Researcher: The target is an XRE family transcriptional regulator from Jiangellaceae, possibly one domain of it: MPDTAPTPAGRISETFRLRREVYDRLVEAKGAGTVEQQVRLTGVARATLFRIRGGDPPSLTSAVKIADALGVPLNALFERVKDTA

The starting design is an 82-residue minibinder: SEREDVRKFFRRARRKLRRFIRLVEAGEASEEDIALMRNYIEDSKNIEEYFRDELAGSPEMRELVREIVRALRRLKRLLEAA

Predicted complex (target, then binder):
Amino acid sequence: MPDTAPTPAGRISETFRLRREVYDRLVEAKGAGTVEQQVRLTGVARATLFRIRGGDPPSLTSAVKIADALGVPLNALFERVKDTA
Amino acid sequence: SEREDVRKFFRRARRKLRRFIRLVEAGEASEEDIALMRNYIEDSKNIEEYFRDELAGSPEMRELVREIVRALRRLKRLLEAA
Repeated sequence: MPDTAPTPAGRISETFRLRREVYDRLVEAKGAGTVEQQVRLTGVARATLFRIRGGDPPSLTSAVKIADALGVPLNALFERVKDTA
Repeated sequence: SEREDVRKFFRRARRKLRRFIRLVEAGEASEEDIALMRNYIEDSKNIEEYFRDELAGSPEMRELVREIVRALRRLKRLLEAA
């Protein structure tokens, strides 16, 4: 195990992150204020949705499912992590 | 357009997967990033089924998804071998 290999600075975690405030407003507008309602609305499994809402990078399928359910482009919902620093 | 937004997202994902494969091959990927990528792989396992209509109607989308699926399979094998 290479203990000296550095984690590439932010490059691995520089994937996409949900814009949580935008997401929250859009699900509220769709009447999906509870997590159960959001699972039904998006078709994304509860554990996966929880991870994405918490800032974990989405898979391609999950990202598109959420954007489709909310009727917005992907760029409206997801941002690159490094671009926010 | 909405389809262009999806294609841009897929191209970025393809680039990130290829980069991450190189980091794993070099022994430079962190345990944290590996754990995140394992979730990403699992959440992507039905990608072709979900995009069935787009794949039928777009050669460009077929090529992008094929390359992404190939990259995911390679990454999965690398992570299982470690």

How does it sit?

Modeller: All structures and binding outcomes here are computed, not measured. On binder helix 1, F9 nestles among target F16, L60, A63 and L74. On helix 2, D43 hydrogen-bonds to target T48 and the S59 backbone and pairs with target R51, while Y50 lies across target T61, V64 and K65. Helix 3 contributes I68, against target L60. Each step is compared with the incumbent, the best design so far.

Researcher: Could R19→F, Y40→L and D43→R together boost binding?

Modeller: No, they likely reduce it greatly, so the start remains the incumbent. Originally, R19 grazes target R11, Y40 rests on target P58 and S59, and D43 pairs with target R51. The variant cannot be placed reliably. An arginine facing target R51 may be repelled, but three simultaneous edits leave the cause open.

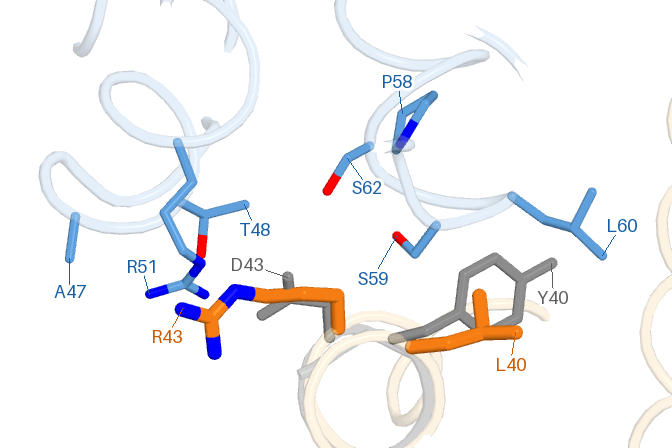
D43→R and Y40→L overlaid on the earlier pose near target T48, R51 and P58, with old side chains gray, new ones orange and target residues blue. In every panel, a dashed line is a polar contact in that particular model; some don't hold up in repeat predictions, and the text doesn't count them.

Researcher: Is the variant with D5→N, K16→F and D33→E a weaker or stronger partner?

Modeller: Stronger, by prediction, and it becomes the incumbent. Binder K16 only brushes target E14, whereas its replacement lies against target I12 and T15. E33 keeps the contact with target I12 and adds a salt bridge to target R11, while position 5 withdraws from target L74. Both the added nonpolar surface and the longer acid could contribute.

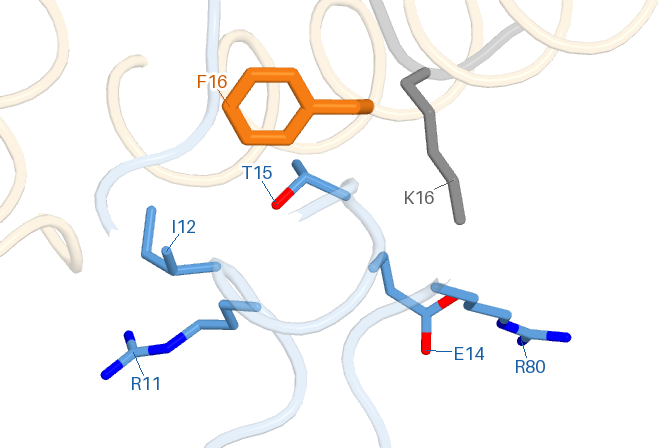
K16→F beside target I12, E14 and T15.

Researcher: If F9→I were made, would you call the result a stronger or weaker binder?

Modeller: Weaker, as modelled. Isoleucine still reaches target F16 and L74 but gives up L60, A63 and F78. It is probably too small to span the hydrophobic pocket that the ring fills.

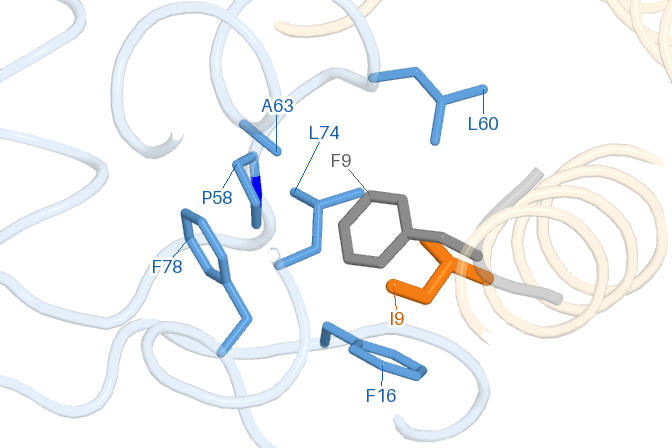
F9→I among target F16, L60, A63, L74 and F78.

Researcher: I'm deciding whether to order F10→M. Does it bind better or worse than the incumbent?

Modeller: Neither; it is predicted to be about the same, so F10 stays. Both side chains touch target L60, suggesting that a flexible hydrophobic chain can stand in for this ring.

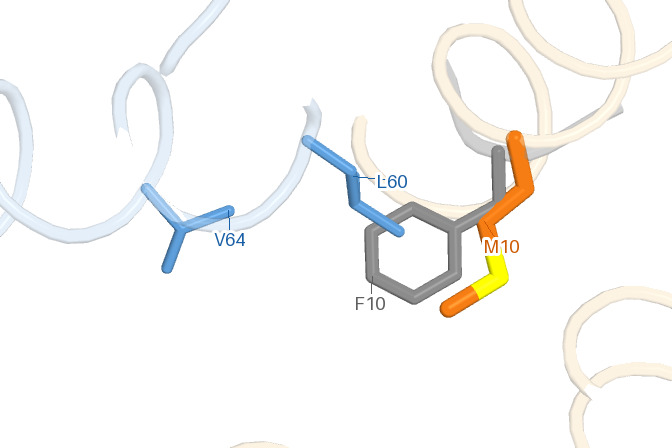
F10→M near target L60 and V64.

Researcher: Would you expect V6→I to help engage the target?

Modeller: No, I expect it to hinder engagement. Both residues lie against target L74, and binder Y50 even regains a hydrogen bond to target D68, so the contacts don't explain the drop.

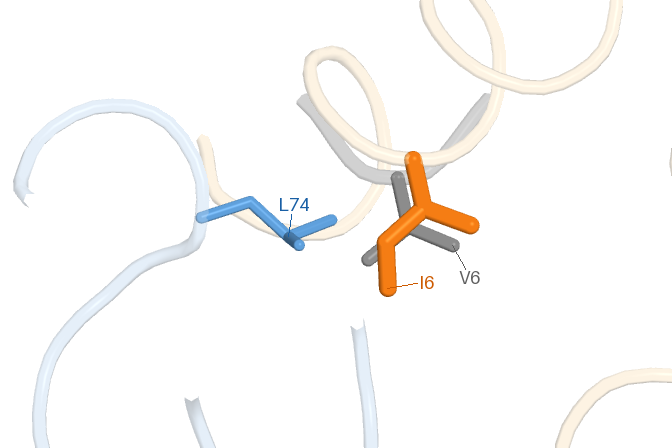
V6→I beside target L74.

Researcher: Could a step combining N5→D, F9→Y and R12→L boost binding?

Modeller: No, predicted binding stays level, and none is kept. D5 returns to target L74, while Y9 loses target A63 and F78. L12 touches target F16 and R80 as the arginine does, without putting a positive charge beside R80. Gains and losses may cancel.

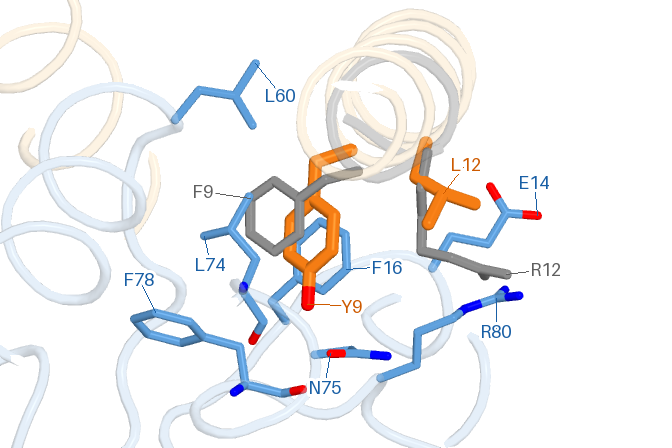
F9→Y and R12→L near target F16, L60, L74 and R80.

Researcher: Does L36→I make a weaker or stronger partner?

Modeller: Much stronger, the prediction says, making this the new incumbent. Isoleucine retains leucine's contacts with target I12 and P57 and adds D56. Branching closer to the backbone may fit this surface better, though that is a small contact change for so large a gain.

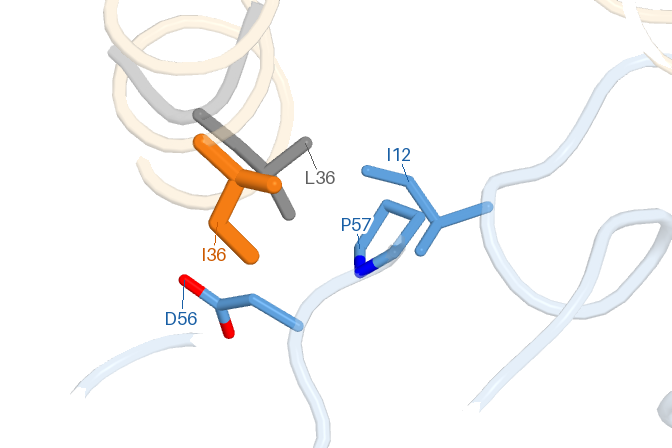
L36→I beside target I12, D56 and P57.

Researcher: With F9→Y, F16→L and Y50→F, would you call the binder stronger or weaker?

Modeller: Much weaker, as computed. Y9 loses target F78, binder L16 trades target I12 for P57, and F50 keeps the tyrosine's neighbours. Since Y9 also appears in a neutral step, suspicion falls on the other edits or on the combination.

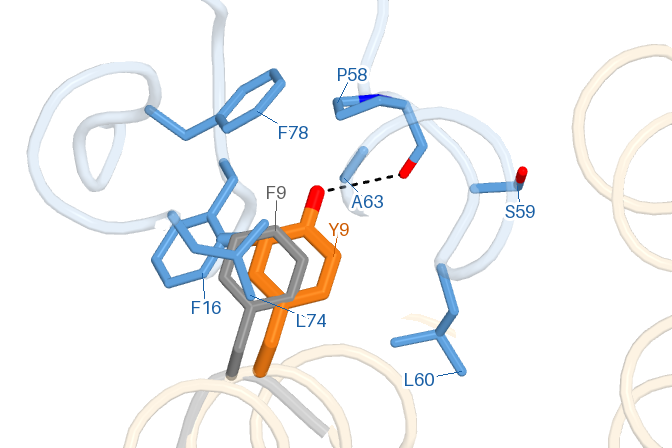
F9→Y among target F16, L60, A63, L74 and F78.

Researcher: Suppose I order F10→I, A13→V and F20→Y together. Better or worse than the incumbent?

Modeller: Far worse; predicted binding drops sharply. I10 still meets target L60 and Y20 gains a steady contact with target I12, but V13 loses alanine's contact with L60 and only skims target F16. Valine may be too bulky there, although this step doesn't isolate it.

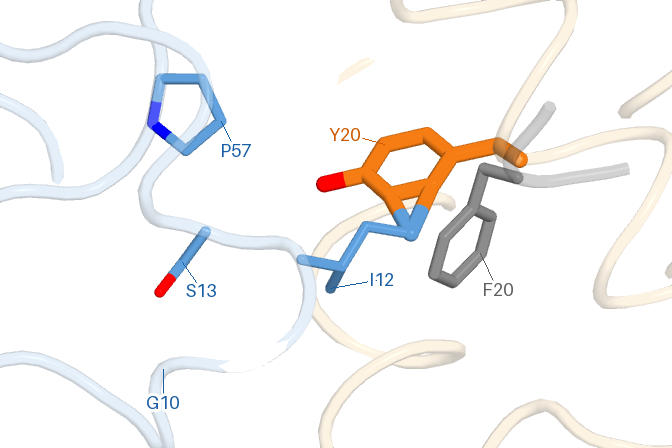
F20→Y near target I12, S13 and P57.

Researcher: Would you expect N5→Q, F20→R and I47→L to help?

Modeller: No, they are expected to hinder engagement severely. Positions 5 and 20 have at most glancing contacts before and after, and L47 stays on target L60. Elsewhere, binder E2 loses target P73 and L74, and binder F16 loses target I12. The binder may sit differently, but no single edit can be blamed.

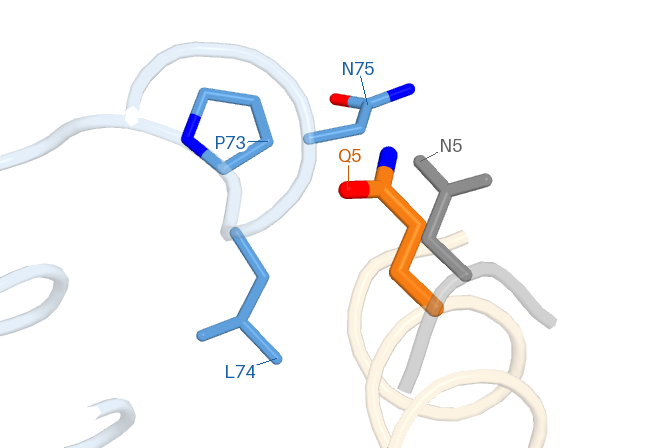
N5→Q near target P73, L74 and N75.

Researcher: Could N5→E, Y40→I and D43→N tighten binding?

Modeller: No, the prediction is a steep loss. In the incumbent, N5 is peripheral, Y40 covers target P57 through S59, and D43 hydrogen-bonds to target T48 and S59. No dependable arrangement emerges for the variant, perhaps because it disturbs two neighbouring holds on that loop.

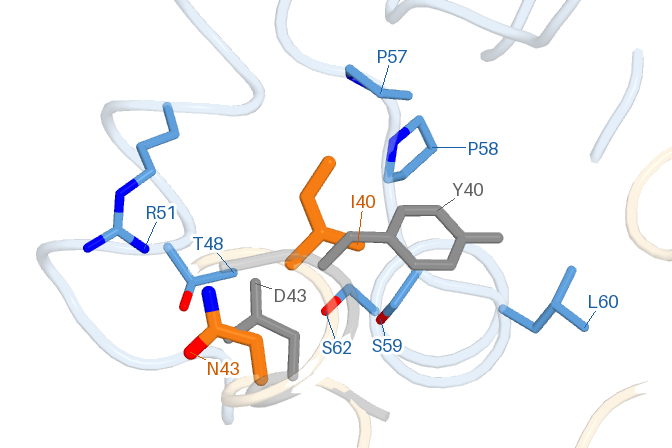
Y40→I and D43→N overlaid on the earlier pose near target T48, R51, P58 and S59.

Researcher: Is the I36→R variant a weaker or stronger partner?

Modeller: Weaker, it appears from the model. Arginine forms a salt bridge with target D56 but abandons I12 and P57, and binder Y40 loses P57 too. The charge pair apparently doesn't repay the lost nonpolar packing.

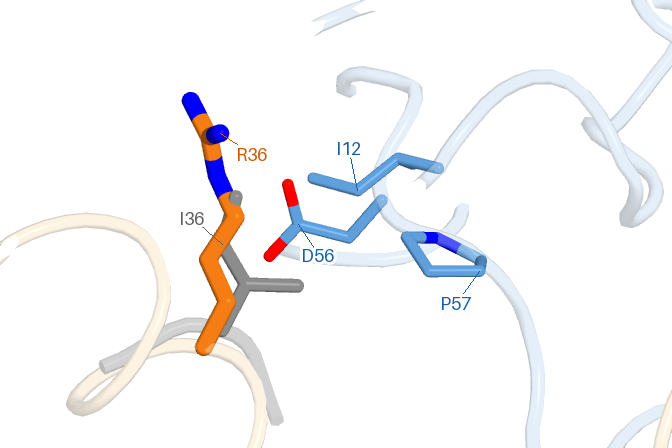
I36→R beside target I12, D56 and P57.

Researcher: If R12→S, F16→K and N39→E were made, would the binder be stronger or weaker?

Modeller: Far weaker, by prediction. The edits replace side chains that meet three target patches: F16 and R80, I12 and T15, and R51. Losing packing at several sites could explain it, but there is no trustworthy pose from which to read new contacts.

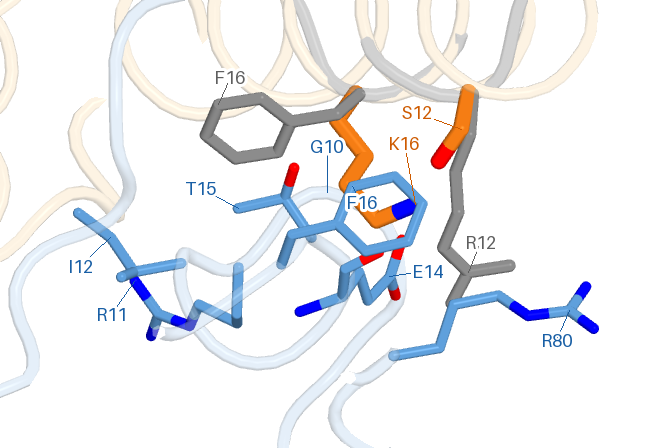
F16→K and R12→S overlaid on the earlier pose near target I12, T15, F16 and R80.

Researcher: I'm considering ordering E2→Y. Does it bind better or worse?

Modeller: Neither; computed binding is about the same, and E2 stays. Glutamate touches target P73 and hydrogen-bonds to the L74 backbone, while tyrosine bonds to target D68 instead. It looks like an even exchange.

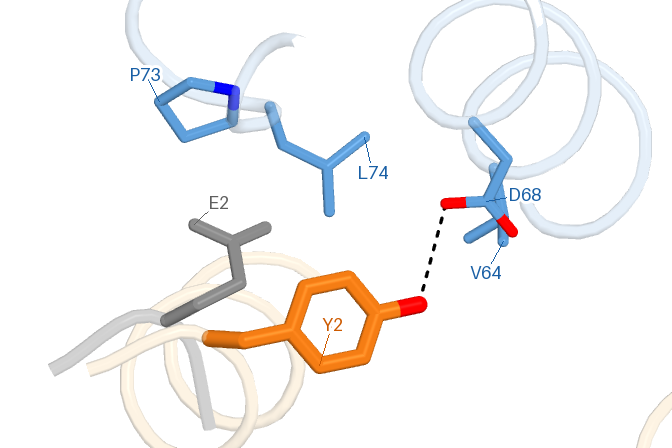
E2→Y near target D68, P73 and L74.

Researcher: Would you expect N39→Q to help engagement?

Modeller: No, I expect it to hurt badly. Either amide rests against target R51, but with glutamine, binder D43 loses its hydrogen bond to the target's S59 backbone. The extra methylene may unsettle that neighbouring polar site.

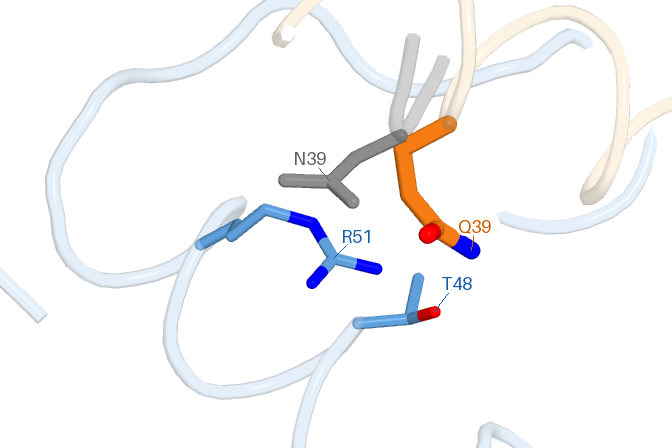
N39→Q beside target T48 and R51.

Researcher: Could D43→N alone boost binding?

Modeller: No, predicted binding falls drastically. Aspartate hydrogen-bonds to target T48 and the S59 backbone, near positively charged R51, while the variant finds no convincing placement. Asparagine is similar in size but neutral, and swaps an acceptor oxygen for a donor group, so the carboxylate probably matters. Losing it could also account for both earlier steps that change D43.

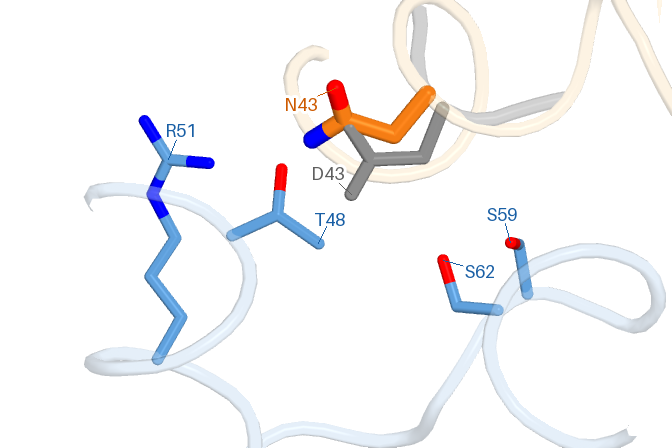
D43→N overlaid on the earlier pose near target T48, R51 and S59.

Researcher: Does F9→G give a weaker or stronger partner?

Modeller: Much weaker, as modelled. Glycine leaves the ring's pocket nearly empty, just brushing target F16 and L60. Binder V6 and A13 also lose target L74 and L60, respectively, suggesting that the ring helps seat this stretch of helix. Glycine may loosen the helix itself, too.

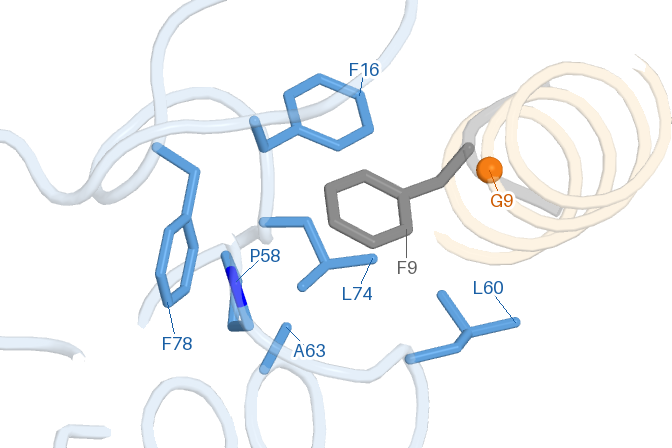
F9→G among target F16, L60, A63, L74 and F78.

Researcher: With E33→W, would you call the result stronger or weaker?

Modeller: Neither; predicted binding is comparable, so E33 stays. Tryptophan gives up the salt bridge to target R11 and the contact with I12, and instead lies against target R11 and P57. Its broad surface may compensate for the lost charge pair.

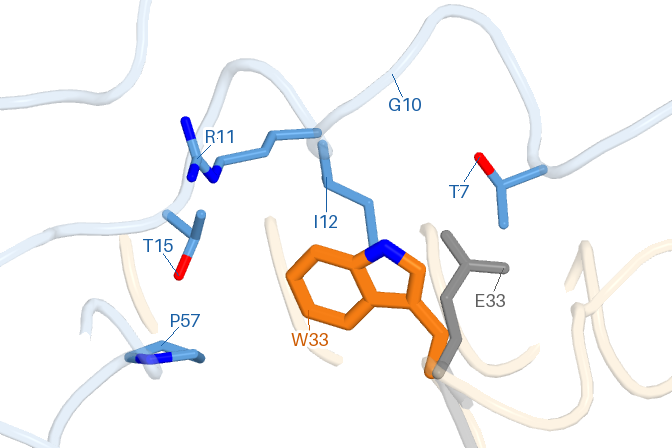
E33→W near target R11, I12 and P57.

Researcher: Which design comes out best overall?

Modeller: The one carrying D5→N, K16→F, D33→E and L36→I, predicted to bind far better than the start through a confidently modelled interface: SERENVRKFFRRARRFLRRFIRLVEAGEASEEEIAIMRNYIEDSKNIEEYFRDELAGSPEMRELVREIVRALRRLKRLLEAA

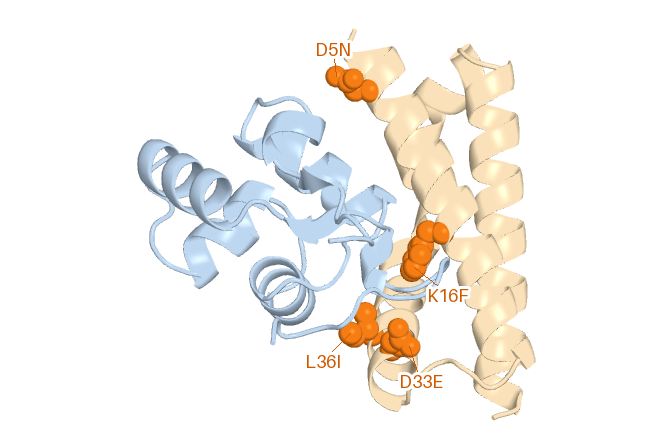
The whole final complex, with the target pale blue, the binder pale orange and side chains that differ from the start as orange spheres.

Researcher: What does this target want from a binder?

Modeller: The predictions favor a hydrophobic centre around target L60 and L74, with phenylalanine at binder position 9 and valine rather than isoleucine at 6. Beside it they favor aspartate at 43, facing target T48 and S59, and the short amide N39 against target R51. For target I12 and P57, isoleucine at 36 does better than leucine or arginine. The binder's aromatic F16 and Y40 and small A13 look worth keeping, though that evidence comes only from combined edits.

Binder positions 2, 10 and 33 each tolerate the one replacement tried alone. The predictions argue against shrinking F9, removing the charge at 43, lengthening N39, or trading the packing at 36 for a salt bridge.